The target is RhaR, an HTH-type transcriptional activator from Flavobacteriales, possibly a single domain of it: MKIVYIKNMVCHRCVLVLDQILTSLQFPNYSTELGKVIFEEVPSSEDLENLGKELKKVGFELLTAKEDAIIERVKTSLIKKVNDLSNTMDLNLSDFLQKETSINYQSLSKLFSSVEGKTIERYFITLKVEKVKELIKYDKLNISEISYELGYSSPQHLAKQFKQITGMTTSEFKKNGIRTKLDNI

The starting design is a 67-residue minibinder: MKTPKQKQAEAMLAFARKHGGSELNDRIDEFERRFREVFENGDDDDDDDDDFLDDLEDFVDIHFFAR

Predicted structure:
């Protein structure tokens, strides 16, 4: 069984196009999902090359093992950064990732967007918001302190991002967490 | 006549272009194209203005002001 990932494949219609290509190339025993195809038997190098050529005609590309490793490195580096901002506080996002990967940020940004369907900046913001939830839950810091700890330009900016990402205010989230604790007593 | 939102966007784009390294050029180019679509090409949707400003503010913060 072999899983092959595909870049730029972000819609339901894309899955239908992929299936048409695989059928036309006479691939046996596969299933398709958004962004990937699952082969029961490992395709030959020639078959994968032909698939890659047909995918390019419709704006898709096969994700290489090297590209997949780069994406995973970006994600793990950003998780590390969010959890230990004091050790990385002198580096902005682009400098930090270029240091961690040895790859130009422009190239990282293009690759990440094509695979994940969102920007590196948006992904990092999501991670920061998850950390905000954790810090609110532990109730050790107020919102202004959390904002400073996570490198937000202001508490107002944190509040805006939090609502955009979660659909609720920090106050609503704190209240829900407090109710959950009381219910468990 | 430029609105306050248009002036704010211009200031942020000018800041990003002045202080950003070449590695941010493609992203800044994308924001400049979106700026023209929102403010200069007559595609006036108030929701587009706010979404654009939110995205641009986040981009500037994360690359220039956040730790």
């Amino acid at each position: 069984m072999k899983i092959v990932y595909i870049k730029n494949m972000v819609c339901h219609r894309c899955v239908l196009v992929l299936d048409q290509i695989l059928t036309s190339l006479q691939f046996p025993n596969y299933s398709t999902e958004l962004g990937k195809v699952i082969f029961e038997e490992v395709p030959s190098s020639e078959d994968l090359e032909n698939l890659g050529k047909e995918l390019k005609k419709v704006g898709f590309e096969l994700l290489t093992a090297k590209e997949d490793a780069i994406i995973e490195r970006v994600k793990t580096s950003l998780i590390k950064k969010v959890n230990d901002l004091s050790n990385t506080m002198d580096l902005n996002l682009s400098d930090f990732l270029q240091k961690e990967t040895s790859i130009n940020y422009q190239s990282l940004s293009k690759l990440f967007s094509s695979v994940e369907g969102k920007t590196i900046e948006r992904y990092f913001i999501t991670l920061k918001v998850e950390k905000v939830k954790e810090l609110i839950k532990y109730d050790k810091l107020n919102i202004s302190e959390i904002s400073y700890e996570l490198g937000y330009s202001s508490p107002q900016h944190l509040a805006k991002q939090f609502k955009q990402i979660t659909g609720m205010t920090t106050s609503e989230f704190k209240k829900n967490g407090i109710r959950t604790k009381l219910d468990n007593i | 006549m430029k609105t306050p939102k248009q002036k704010q966007a211009e200031a942020m784009l000018a800041f990003a272009r002045k202080h950003g390294g070449s590695e941010l050029n493609d992203r800044i180019d994308e924001f400049e194209r979106r700026f023209r679509e929102v403010f200069e090409n007559g595609d006036d949707d108030d929701d587009d203005d706010d979404d654009f400003l939110d995205d641009l503010e986040d981009f500037v913060d994360i690359h220039f002001f956040a730790r």

The binder meets a largely helical site. Its helix 2 lies against target Tyr105 and Gln106, while helix 3 runs from target Lys160 and Gln164 past Ile125, Glu121 and Phe124 to Leu93. The binder's tail reaches the target loops around Met89 and Gly151. All the structures and binding changes described here come from computation, and none has been measured.

## L24I + H63W

What happens when binder Leu24 in helix 2 becomes isoleucine and His63 in helix 3 becomes tryptophan?

Prediction: A large loss, so the starting design remains the reference. Both original residues rest against target Tyr105, and His63 also touches target Leu93 and hydrogen-bonds to Asn92 and Glu121. The variant cannot be placed reliably on the target. Tryptophan may be too bulky here, or isoleucine's branching may disturb the helix, but their effects cannot be separated.

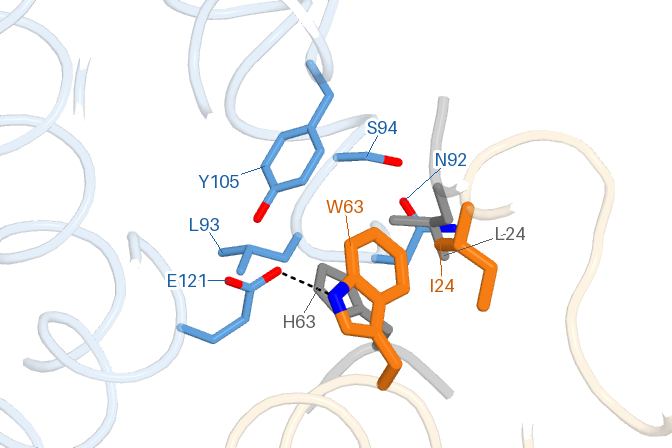
L24I + H63W, with old side chains in gray, new ones in orange, and target Asn92, Leu93, Tyr105 and Glu121 in blue. Each close-up shows one of several predicted models, with close polar atoms joined by dashes; only those that persist from model to model count as bonds in the text.

## R67F

How does the binder fare with phenylalanine in place of its terminal arginine?

Prediction: It is less likely to bind, by the model. Arg67 lies against target Met89 and Gly151 and hydrogen-bonds to the backbone of Tyr148 and Glu149. Phenylalanine moves to another patch, among target Lys81, Asn92, Leu93, Phe96 and Phe124. Burying the ring there apparently does not repay the loss of arginine's contacts.

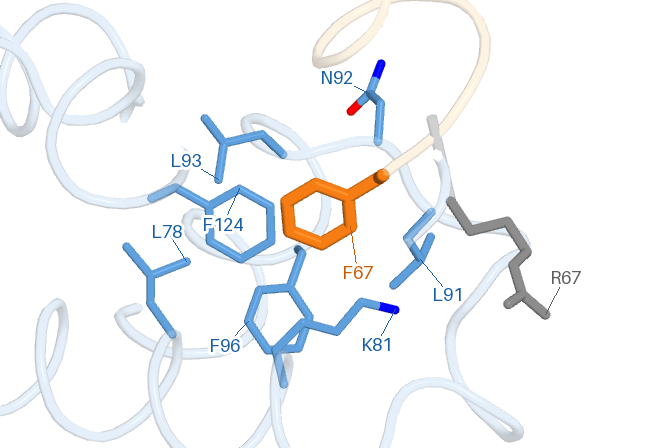
R67F with target Lys81, Asn92, Leu93, Phe96 and Phe124.

## I62G

What follows if binder Ile62, in helix 3, is reduced to glycine?

Prediction: The predicted effect is strongly negative, and no dependable bound arrangement emerges. Isoleucine sits against target Leu93, Glu121 and Phe124, a mostly hydrophobic patch. Glycine has no side chain to cover that surface and also tends to loosen helices, so either effect could be responsible.

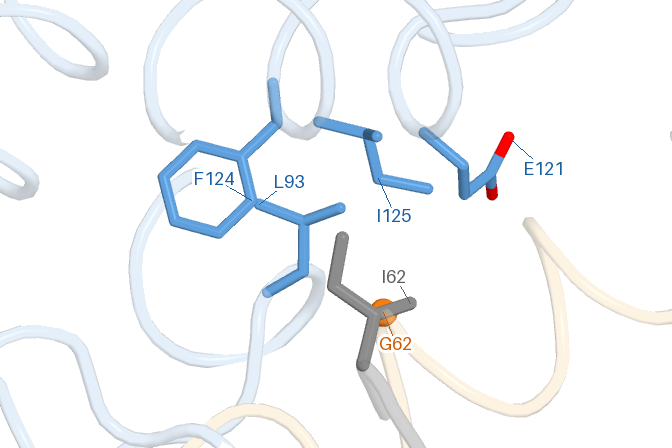
I62G beside target Leu93, Glu121, Phe124 and Ile125.

## E23F

What does phenylalanine do in place of binder Glu23, in helix 2?

Prediction: It brings a predicted loss. Glutamate touches target Tyr105 and lies near Asp95, which shares its negative charge. Phenylalanine removes that pairing, stays against Tyr105 and adds target Ser94. This looks favorable on paper, so the contacts do not explain the result.

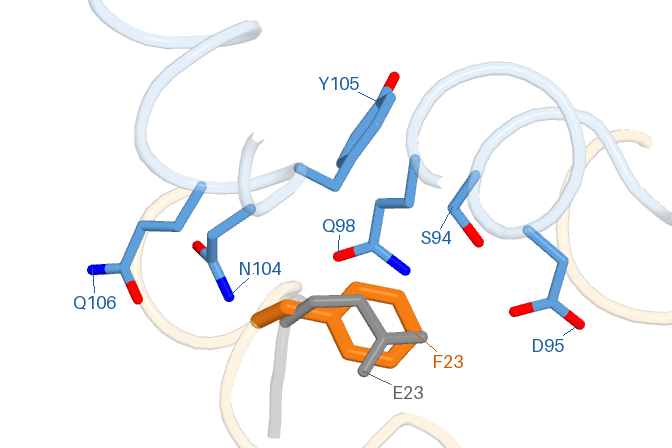
E23F near target Ser94, Asp95 and Tyr105.

## D58H

Suppose binder Asp58, in helix 3, becomes histidine. Which way does the prediction move?

Prediction: The predicted effect is negative. Aspartate touches target Ile125 and hydrogen-bonds to His157 and Gln161. Histidine keeps the Ile125 and Gln161 contacts but trades His157 for a bond to the backbone of target Glu121. Nearby, binder Ile62 gains a backbone bond to target Leu93, and binder His63 meets target Ser94. The ring may fit less comfortably than these additions suggest.

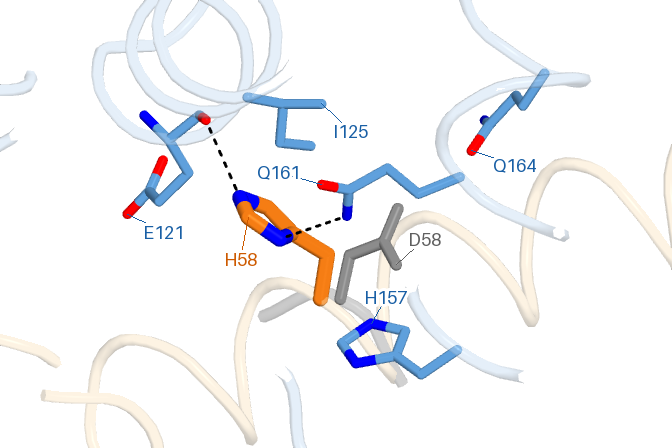
D58H among target Glu121, Ile125, His157 and Gln161.

## R67N

What if the binder ends in asparagine instead of arginine?

Prediction: Binding becomes less likely in the model. Of arginine's contacts, the shorter side chain keeps only target Gly151. Binder Asp61 also loses a hydrogen bond to target Ser153, although binder Ile62 and His63 gain some packing. Both replacements for Arg67 give up its bonds to the target backbone, suggesting that a long hydrogen-bond donor suits this version of the tail.

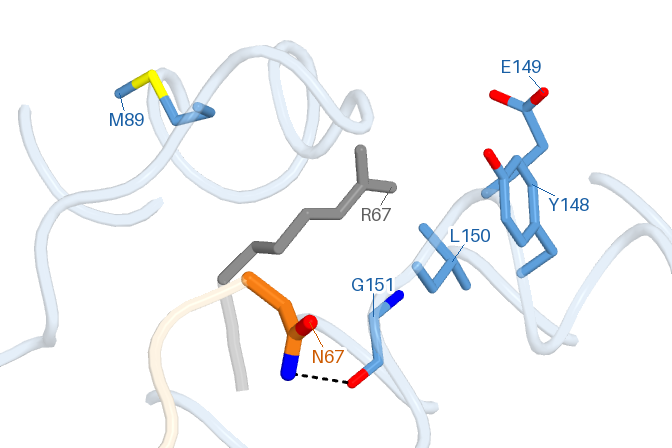
R67N with target Met89, Tyr148, Glu149 and Gly151.

## E37R

What comes of reversing the charge at binder position 37, in helix 2?

Prediction: Essentially no predicted change, and the mutation is not kept. Neither glutamate nor arginine makes lasting contact with the target, which probably explains the indifference.

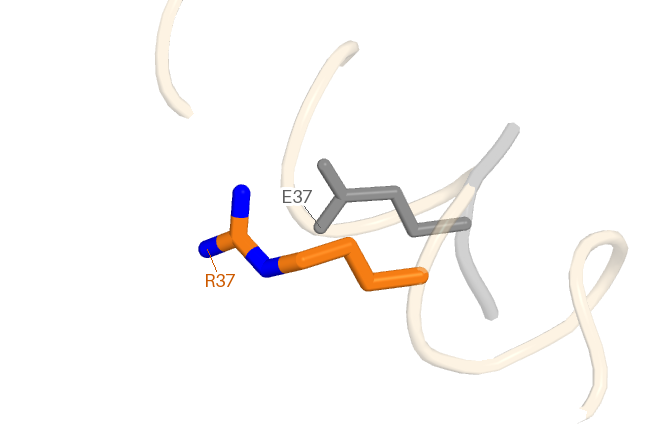
E37R, with no target residue close enough to draw.

## D58Y

How does tyrosine compare with aspartate at binder position 58?

Prediction: The model gives a loss. Tyrosine spreads across target Glu121, Arg122, Ile125, Gln164 and Ile165, but gives up aspartate's hydrogen bonds to His157 and Gln161. Other contacts rearrange: binder Arg27, for example, gains a bond to target Ser109, while binder Asp54 loses its salt bridge to target Lys160. As with histidine, accommodating a ring may cost more than its packing returns.

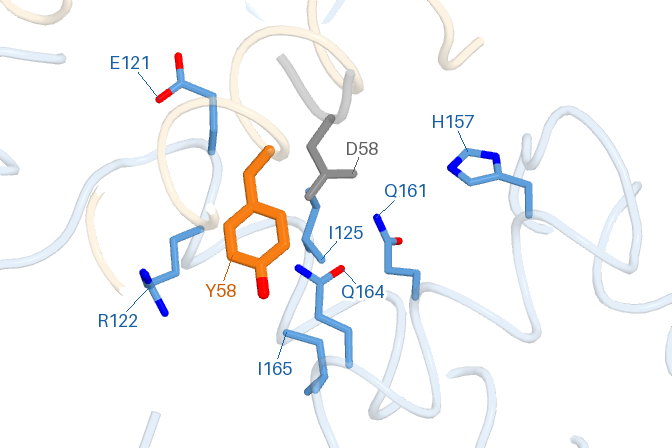
D58Y with target Arg122, Ile125, His157, Gln161 and Ile165.

## I62R

What happens with arginine in place of binder Ile62?

Prediction: The variant is far less likely to bind, by the model, which finds no trustworthy placement for it. Arginine would bring a charge to where isoleucine meets target Leu93 and Phe124. Burying that charge is probably costly, even with target Glu121 nearby.

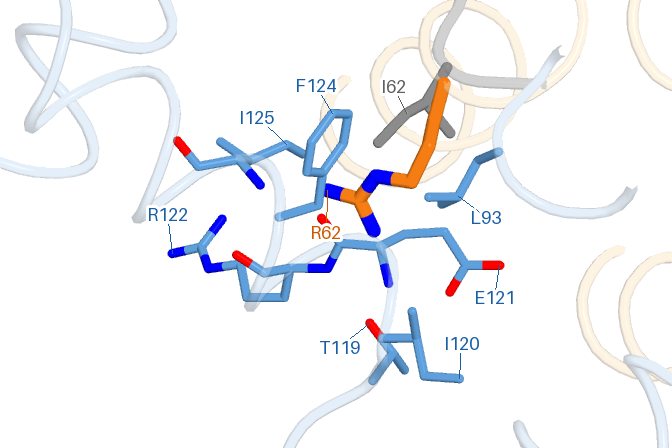
I62R laid onto the earlier design's pose, beside target Leu93, Glu121, Phe124 and Ile125.

## E23Y

What does tyrosine, a ring with a hydroxyl group, do in place of binder Glu23?

Prediction: Its predicted effect is negative. Tyrosine keeps the contact with target Tyr105, reaches Gln98 and removes the like charge near Asp95. As with phenylalanine, the contacts offer no clear cause.

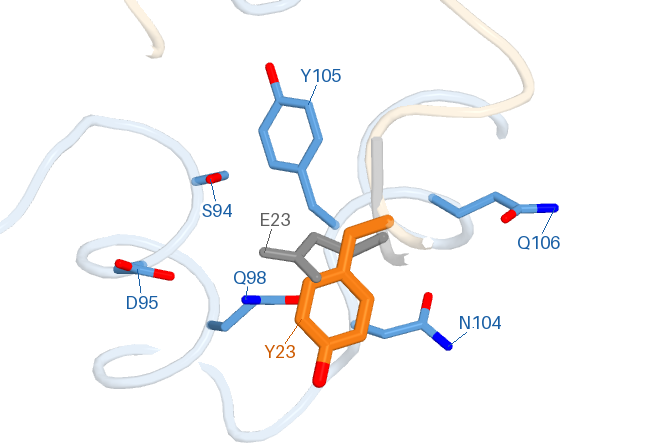
E23Y near target Asp95, Gln98 and Tyr105.

## D58S + A66N

What results when binder Asp58 becomes serine and Ala66, in the tail, becomes asparagine?

Prediction: A predicted gain, and this variant becomes the reference. Serine gives up aspartate's hydrogen bonds and only grazes target Ile125 and Gln161. Where alanine hardly reaches the target, asparagine hydrogen-bonds to target Lys81 and rests against Asn92.

The neighbors adjust too. Binder Arg67 leaves target Met89 and bonds through its backbone to Lys128, while binder Asp61 loses contacts with target Ser153 and His157. The new tail contacts may drive the gain, but this variant alone cannot assign credit.

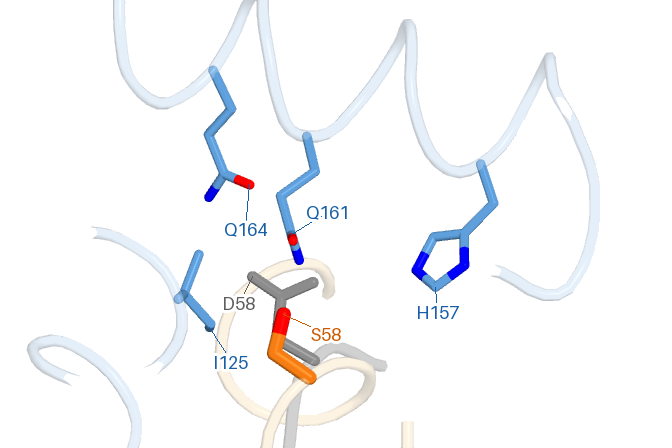
D58S with target Ile125, His157, Gln161 and Gln164.

## N66A

What if binder Asn66 returns to alanine while Ser58 stays?

Prediction: The reversal is a predicted loss, so Asn66 is retained. Alanine cannot bond to target Lys81 and merely brushes Leu91 and Asn92. Binder Arg67 loses its hold on target Lys128 and Ser153, although binder Asp61 recovers its earlier contacts. This isolates a contribution from asparagine, while leaving open whether serine helps.

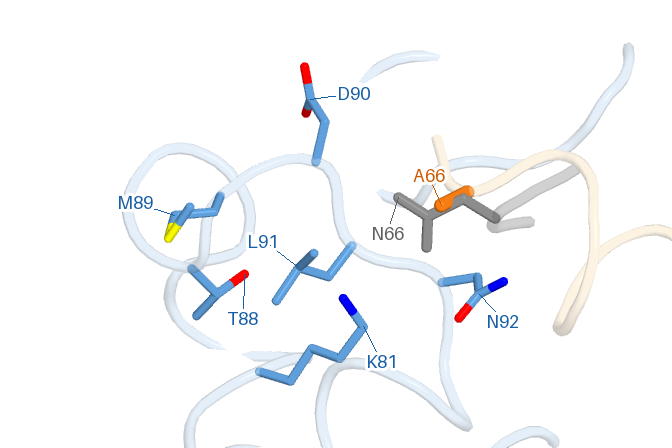
N66A beside target Lys81, Leu91 and Asn92.

## D54F

How does the design respond to phenylalanine in place of binder Asp54, in helix 3?

Prediction: It is more likely to bind, by the model, and D54F joins the reference. Aspartate forms a salt bridge with target Lys160 and touches Gln164, whereas phenylalanine lies against Gln161 and Gln164. An exposed salt bridge competes with water and can be worth little, so covering the glutamine side chains with a ring may be the better trade.

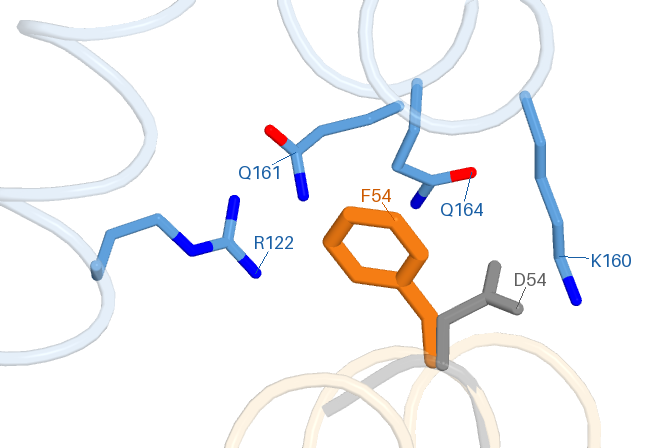
D54F with target Arg122, Lys160, Gln161 and Gln164.

## I62L

What happens when binder Ile62 is exchanged for its isomer, leucine?

Prediction: The predicted effect is positive, and I62L is carried forward. Leucine keeps the same target neighbors, Leu93, Glu121, Phe124 and Ile125, and adds a hydrogen bond between its backbone and that of Leu93. Binder His63 and Glu23 gain bonds to the backbones of target Ser94 and Gln106, respectively, and binder Phe54 reaches target Ile165. Moving the branch away from the backbone may let the helix settle more snugly.

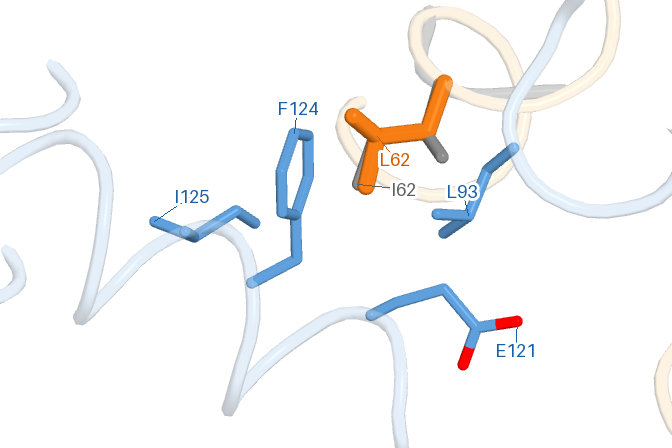
I62L among target Leu93, Glu121, Phe124 and Ile125.

## A11S

What is the effect of serine in place of binder Ala11, in helix 1?

Prediction: Modelled binding is about the same, and the reference keeps alanine. Neither residue engages the target consistently, so the added hydroxyl presumably has little to offer the interface.

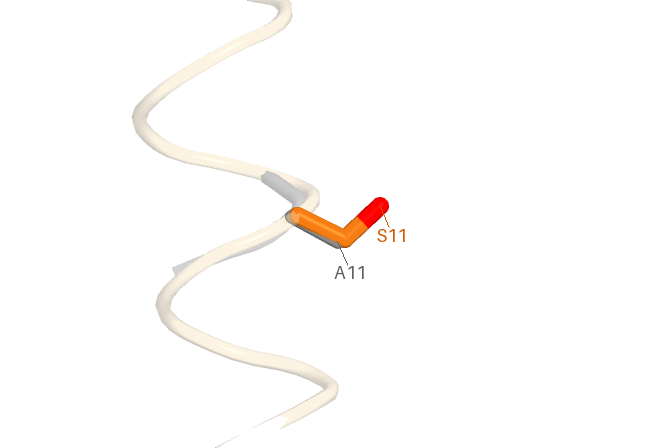
A11S, with no target residue near enough to show.

## M1G + E23D

What if the binder's opening methionine becomes glycine and Glu23 becomes aspartate?

Prediction: The pair brings a large predicted loss. Position 1 has no lasting target contact in either form. Aspartate at 23 hydrogen-bonds to target Gln98, but loses glutamate's contact with Tyr105 and its backbone bond to Gln106. That makes E23D the likelier cause, though it is not isolated. With the aromatic variants, it hints that glutamate's particular length and flexibility matter.

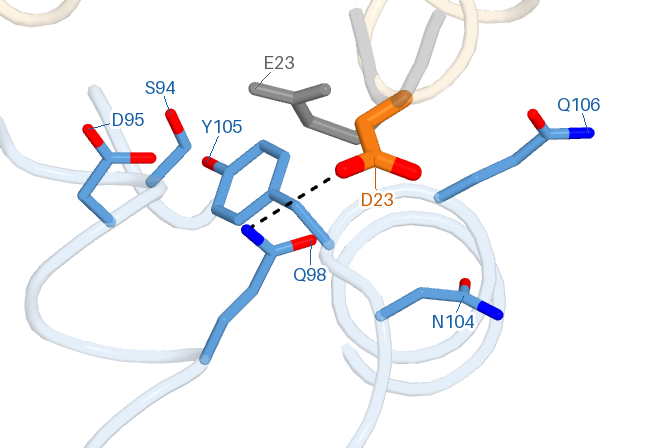
E23D near target Asp95, Gln98, Tyr105 and Gln106.

## D26Q + L62Y

What follows when binder Asp26, in helix 2, becomes glutamine and Leu62 becomes tyrosine?

Prediction: The model finds binding much less likely, and the reference stands. Glutamine preserves aspartate's contacts with target Gln106. Tyrosine keeps leucine's partners, touches target Lys128 and hydrogen-bonds to Gln161. However, binder Glu23 loses its backbone bond to target Gln106, and binder Asn66 shifts a bond from target Leu91 to Asn92. The larger ring may nudge the binder out of position, but a cost from D26Q cannot be excluded.

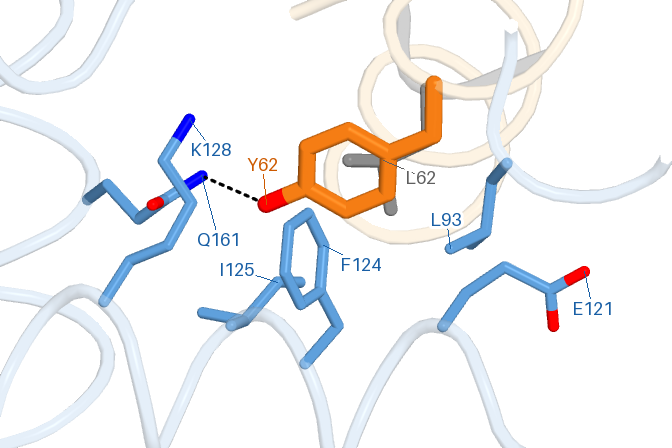
L62Y with target Leu93, Phe124, Ile125, Lys128 and Gln161.

## What the target favors

The best design carries D54F + D58S + I62L + A66N, a large predicted gain over the start: MKTPKQKQAEAMLAFARKHGGSELNDRIDEFERRFREVFENGDDDDDDDDDFLFDLESFVDLHFFNR

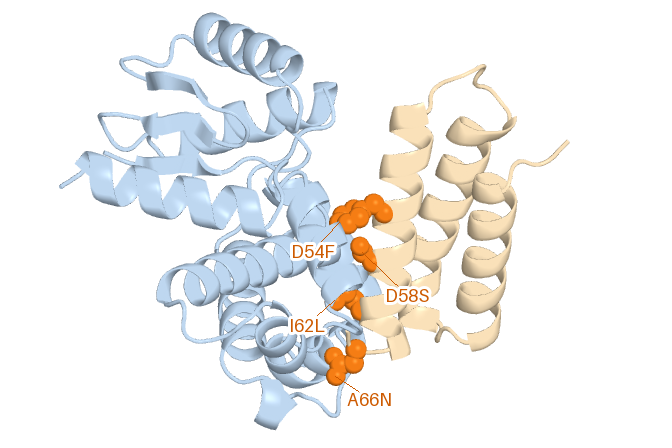
The final complex, with the target pale blue, the binder pale orange and the side chains that differ from the start as orange spheres.

At the center of the interface, the predictions favor a medium-sized aliphatic side chain at binder position 62, against target Leu93, Phe124 and Ile125. Leucine does best of those tried, while glycine, arginine and the variant containing tyrosine all fare far worse. Beside it, binder His63 supplies hydrogen bonds to target Asn92, Ser94 and Glu121.

On either side, the model prefers phenylalanine at binder position 54, against target Gln161, Gln164 and Ile165, and asparagine at 66, bonding to target Lys81 and the nearby loop. Position 58 accommodates a small polar residue, and rings there are best avoided. Arginine is preferred at 67, at least in the starting tail.

In binder helix 2, the predictions support keeping Glu23 against target Tyr105, despite the nearby like charge. Binder Leu24 shares that tyrosine, and binder Arg27 forms a salt bridge with target Glu121. Away from the interface, the changes at positions 11 and 37 matter little. Overall, the predictions favor a closely fitted hydrophobic center surrounded by hydrogen bonds, and they reward an added ring at position 54 but not at 23, 58 or 67.